# Designing a minibinder against a Mucilaginibacter DUF4252 protein

The target is a DUF4252 domain-containing protein from Mucilaginibacter, possibly represented here by a single domain.

Target sequence: MKLLRLLLLLLLPFSTLHAQDTAVVKHQANLIAQATFKGDYETVIAYTHFRLVAMSGGKEKLRQLITERMKELKDQGITGFSGTIGTPGKFYLAGNELHCLLPEDIILTTSVGRYLSRSYLLGVSSDKGKNWTFLDVGSMSADILHQLLPNFNDDLKIPPPVKPEFLPN

Its site spans helices, strands and loops, mixing hydrophobic side chains with polar groups. The binder is a helical minibinder of 77 residues.

Starting binder: MSKEEFFKKAAELLQAGNKKDLEKVAKEYAKEHPEEFGDDDDDDDDDDDDTDKVAVLLYLLNNPMFRIFLYIYAYNQ

All structures and effects on binding described here are computed predictions, not measurements. Each variant is compared with the reference, the best design so far. Replacements are always in the binder, and target residues are identified as such.

## 1. Ala55Ile

Ala55, in binder helix 3, only grazes target Leu52, Met55, Met140 and Ile144. With isoleucine here, the variant ranks better and becomes the reference.

Ile55 rests against target Met55, Ile144 and Leu148, while binder Asn62 gains a hydrogen bond to target Asp136. The larger aliphatic side chain probably fills hydrophobic space that alanine leaves empty.

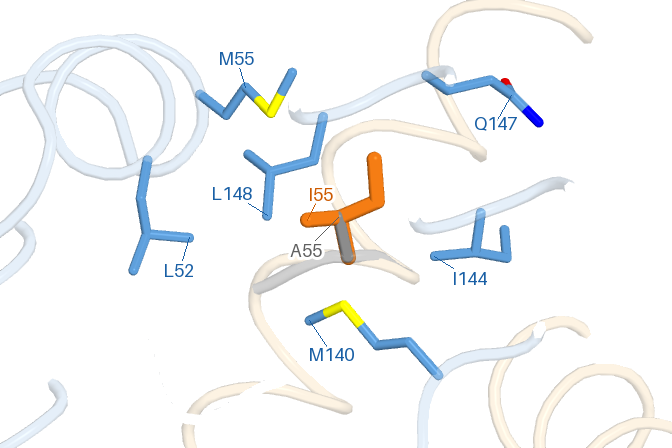
Ala55Ile, with the old side chain in gray, the new one in orange and target residues, including Met55, Ile144 and Leu148, in blue. The close-ups each come from a single predicted structure, whose polar contacts are dashed; the text goes by what most predictions agree on, which may be fewer bonds.

## 2. Leu58Tyr

Tyrosine replaces Leu58, a helix 3 residue lying against target Met140. Predicted affinity is far lower, and leucine stays.

The variant has no reliably modelled binding arrangement, so its contacts are unknown. One possibility is that the rigid ring and its hydroxyl cannot fit where leucine sits.

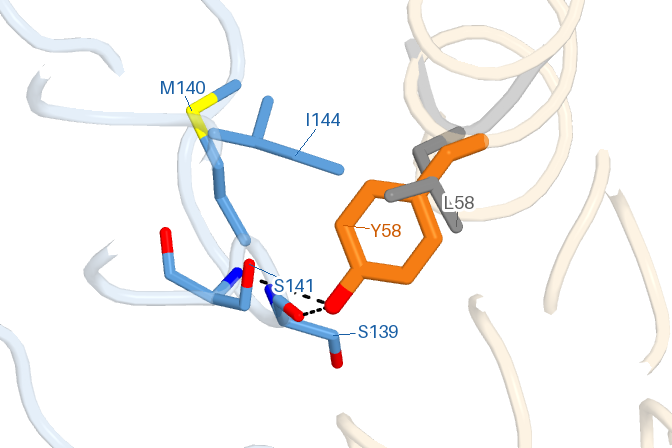
Leu58Tyr with target Ser139, Met140, Ser141 and Ile144.

## 3. Lys19Asn

Lys19, in helix 2, runs along target Ser139, Met140 and Ser141 and hydrogen-bonds to the backbone of target Gly138. Asparagine is predicted to be neutral and is not kept.

Asn19 touches target Ser139 and bonds to its backbone. Binder Asn62 trades its bonds to target Asp136 for one to the target Gly138 backbone. These exchanges may roughly cancel.

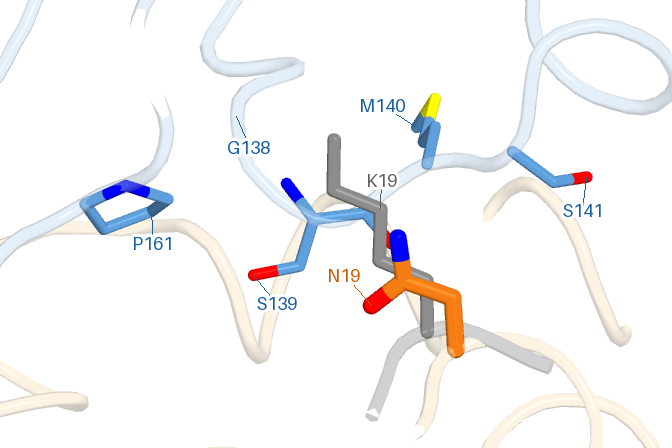
Lys19Asn beside target Gly138, Ser139, Met140 and Ser141.

## 4. Leu57Phe and Met65Ile

Leu57, in helix 3, has no lasting target contact, whereas Met65, in helix 4, nestles among target Thr36, Phe37, Met70, Phe81 and Leu108. Changing them to phenylalanine and isoleucine is predicted to impair binding, and both replacements are dropped.

Phe57 brushes target Arg69. Ile65 still reaches target Phe81 but otherwise shifts to target Leu73 and Ile106. A shorter, branched side chain may not penetrate this pocket as methionine does, although neither replacement is tested alone.

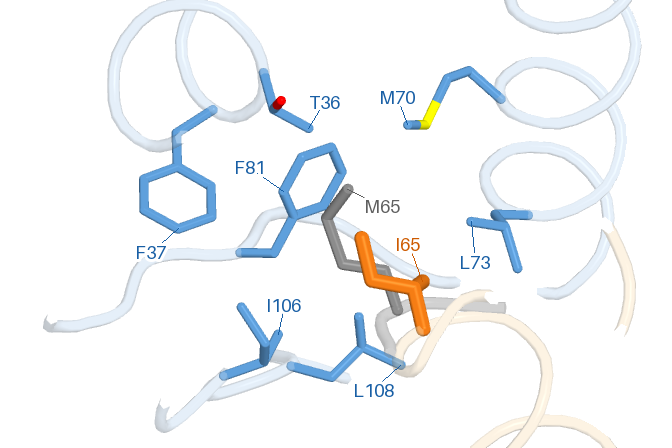
Met65Ile among target residues including Thr36, Phe37, Met70 and Phe81.

## 5. Phe69Met

Phe69, in helix 4, leans on target Leu73 and Gln76. The methionine variant ranks about the same, leaving the reference unchanged.

Met69 meets the same partners, which suggests that nonpolar bulk serves here with or without an aromatic ring.

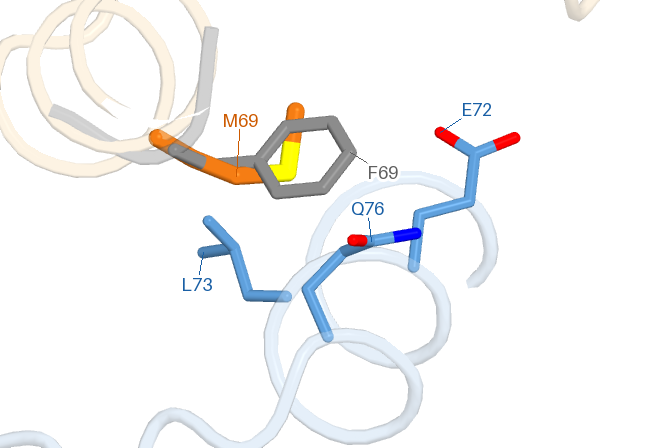
Phe69Met with target Glu72, Leu73 and Gln76.

## 6. Gln15Leu

Leucine replaces Gln15, a helix 1 residue in marginal contact with target Lys163. Predicted affinity is essentially unchanged, so glutamine remains.

Leu15 sits more fully against that lysine, but binder Arg67 loses its hydrogen bond to target Ser117. The loss may offset the added packing.

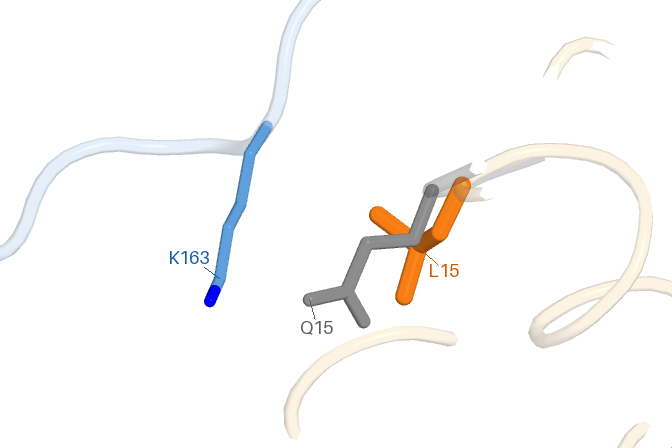
Gln15Leu next to target Lys163.

## 7. Tyr59Thr

Tyr59, in helix 3, contacts target Leu52. Replacing it with threonine is predicted to be beneficial, and Thr59 joins the reference.

Threonine keeps that contact and adds target Asp136, although some contacts elsewhere disappear, including that of binder Leu60 with target Leu65. A compact side chain bearing a methyl and a hydroxyl may suit this boundary between nonpolar and charged surface.

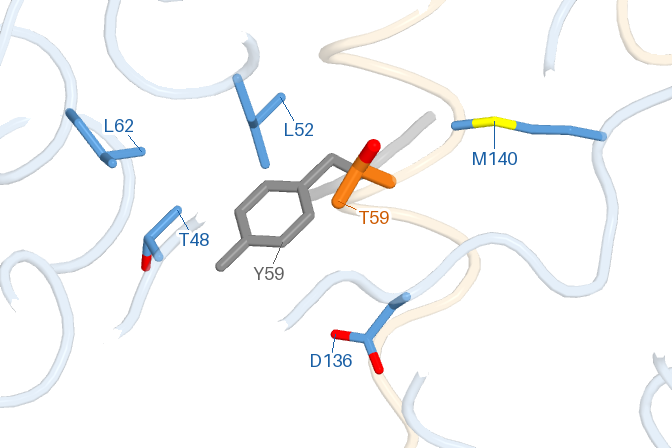
Tyr59Thr with target residues including Leu52 and Asp136.

## 8. Phe7Glu

Phe7, in helix 1, lightly touches target Glu72. With glutamate in its place, the design ranks worse and is set aside.

Glu7 forms a salt bridge with target Arg69 but also lies near the negative charge of target Glu72. Binder Thr59 loses contact with target Asp136. Repulsion may outweigh the new ion pair, so a charge is best judged against all its neighbours.

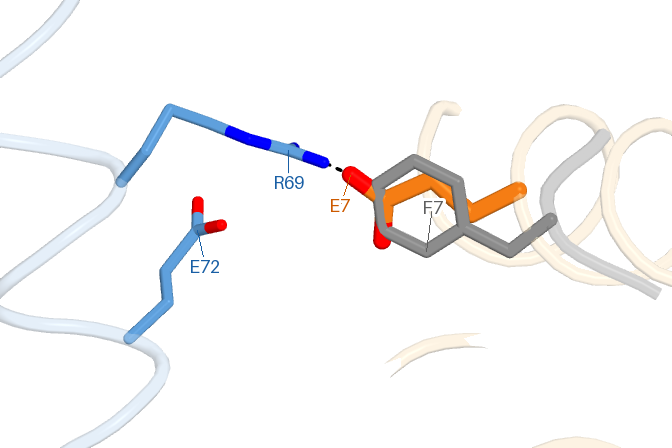
Phe7Glu with target Arg69 and Glu72.

## 9. Asn62Ser and Tyr71His

Asn62, in helix 3, contacts target Asp136, Gly138 and Ser139, hydrogen-bonding to the last. Tyr71, in helix 4, lies against target Tyr115, Lys163 and Pro164. Serine at 62 and histidine at 71 together are predicted to improve binding, and both are carried forward.

Ser62 fits against target Asp136 and Val137, keeps the bonds to target Ser139 and adds one to the target Gly138 backbone. His71 retains tyrosine's partners. Binder Leu61 and Asn63 gain hydrogen bonds to target Ser139 and Asp136, respectively. The smaller serine may let this target loop settle closer, but its contribution cannot be separated from histidine's.

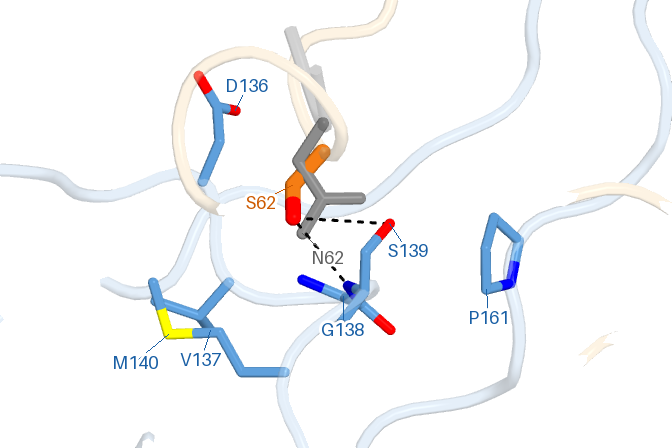
Asn62Ser beside target Asp136, Val137, Gly138 and Ser139.

## 10. Lys3Val and Lys27Arg

Lys3, in helix 1, forms a salt bridge with target Glu72 while sitting near the like charge of target Arg69. Lys27, in helix 2, makes no persistent contact. Replacing them with valine and arginine leaves the ranking about level, and neither is adopted.

Val3 does not engage the target, and Arg27 just reaches target Ile144. Losing an attraction and a repulsion together may explain the balance.

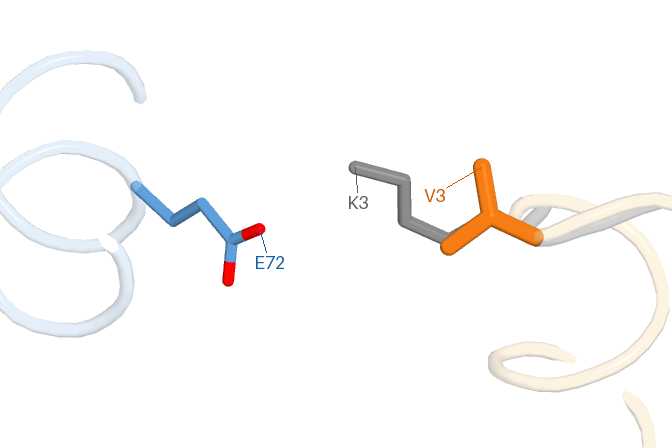
Lys3Val with target Glu72.

## 11. Leu58Tyr

Tyrosine is tried in the current reference, where Leu58 contacts both target Met140 and Ile144. The variant ranks far worse, and leucine is retained.

Again the complex cannot be modelled with confidence. The smaller residues now at binder positions 59 and 62 do not rescue tyrosine, which suggests a poor fit at position 58 itself.

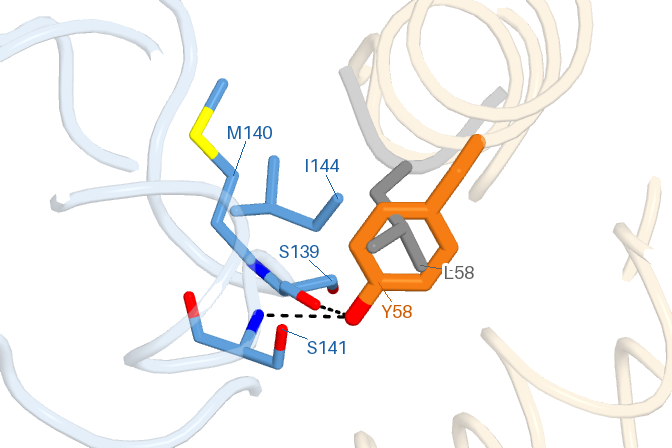
Leu58Tyr shown alongside target Ser139, Met140, Ser141 and Ile144.

## 12. Ile68Ala

Ile68, in helix 4, touches target Leu108, Tyr115, Ser117 and Pro164. Predicted affinity is higher with alanine, and this variant becomes the reference.

Ala68 keeps only target Leu108 and Pro164, yet binder Pro64, Phe69 and Tyr73 gain contacts with target Ser117, Ile78 and Gln76, respectively. Trimming one side chain probably lets the whole helix seat more snugly.

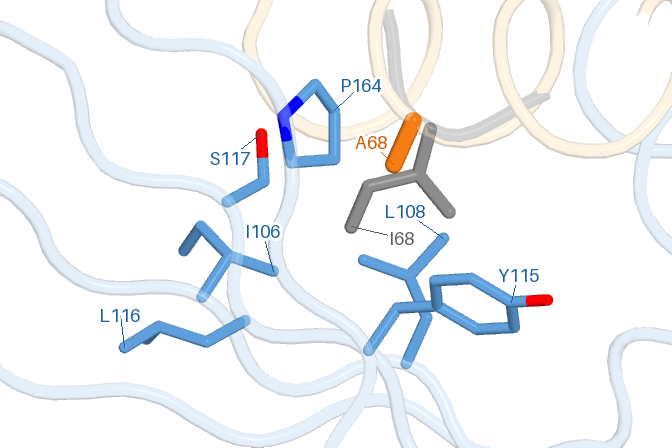
Ile68Ala among target residues including Leu108, Tyr115, Ser117 and Pro164.

## 13. Asn63Thr

Asn63, in the loop between helices 3 and 4, touches and hydrogen-bonds to target Asp136. Threonine is predicted to be deleterious, so asparagine stays.

Thr63 keeps the contact without the bond. Binder Ser62 gains hydrogen bonds, but binder Lys19 loses its bond to target Gly138, and binder Met65 parts from target Leu73. Threonine's hydroxyl may lack the reach of asparagine's amide toward the aspartate.

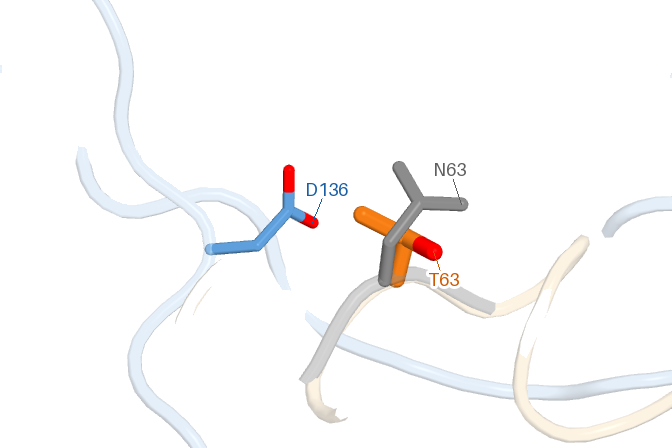
Asn63Thr next to target Asp136.

## 14. Thr51Ile

Thr51, in helix 3, skims target Gln147. Isoleucine makes no appreciable difference to predicted binding and is not retained.

Ile51 makes fuller contact with that glutamine, but extra hydrocarbon against a polar side chain probably offers little.

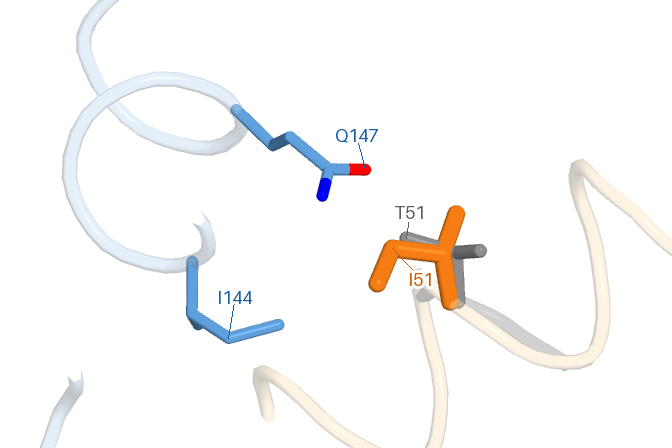
Thr51Ile with target Ile144 and Gln147.

## 15. Ser62Lys

Ser62 sits against target Asp136 and Val137 and bonds to the backbone of target Gly138 and Ser139. Lysine is predicted to impair binding severely, and serine remains.

No dependable model of the complex emerges. Despite the nearby aspartate, lysine is probably too long for this close approach to the target loop.

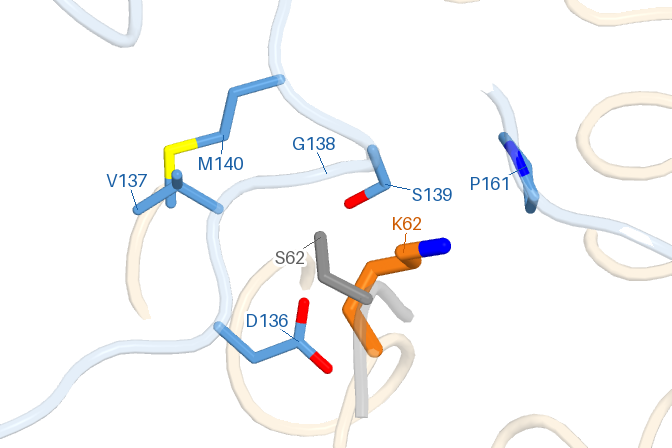
Ser62Lys beside target Asp136, Val137, Gly138 and Ser139.

## The resulting design

The best design is variant 12, carrying Ala55Ile, Tyr59Thr, Asn62Ser, Ile68Ala and Tyr71His. It ranks far better than the starting binder, and its interface is predicted with confidence.

Final binder: MSKEEFFKKAAELLQAGNKKDLEKVAKEYAKEHPEEFGDDDDDDDDDDDDTDKVIVLLTLLSNPMFRAFLHIYAYNQ

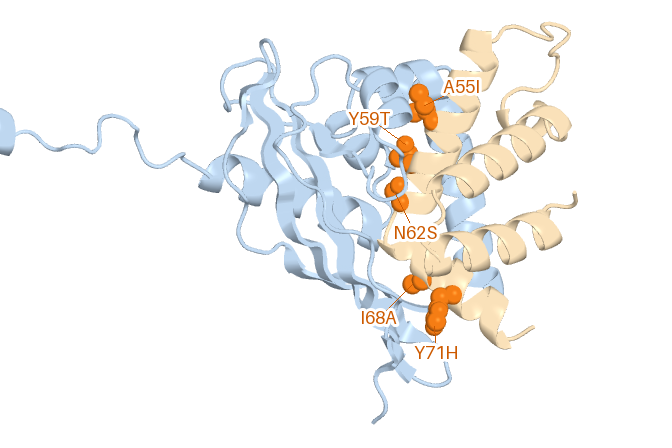
The final complex, with the target in pale blue, the binder in pale orange and side chains that differ from the start as orange spheres.

## What this target wants from a binder

Binder helices 3 and 4 carry most of the modelled interface. On helix 3, the predictions favor aliphatic side chains: isoleucine at 55 against target Met55 and Leu148, and leucine at 58 against target Met140 and Ile144. Around target Asp136 to Ser139, they favor compact polar residues: threonine at 59, asparagine at 63 and serine at 62, whose gain is seen only together with histidine at 71.

On helix 4, the favored design places methionine at 65 in the pocket around target Phe37 and Phe81, and a small alanine at 68. Either phenylalanine or methionine serves at 69.

The predictions argue most strongly against tyrosine at 58 and lysine at 62. They also disfavor glutamate at 7 beside target Glu72, threonine at 63, and Leu57Phe combined with Met65Ile. The replacements tried at binder positions 3, 15, 19, 27 and 51 offer no clear predicted gain.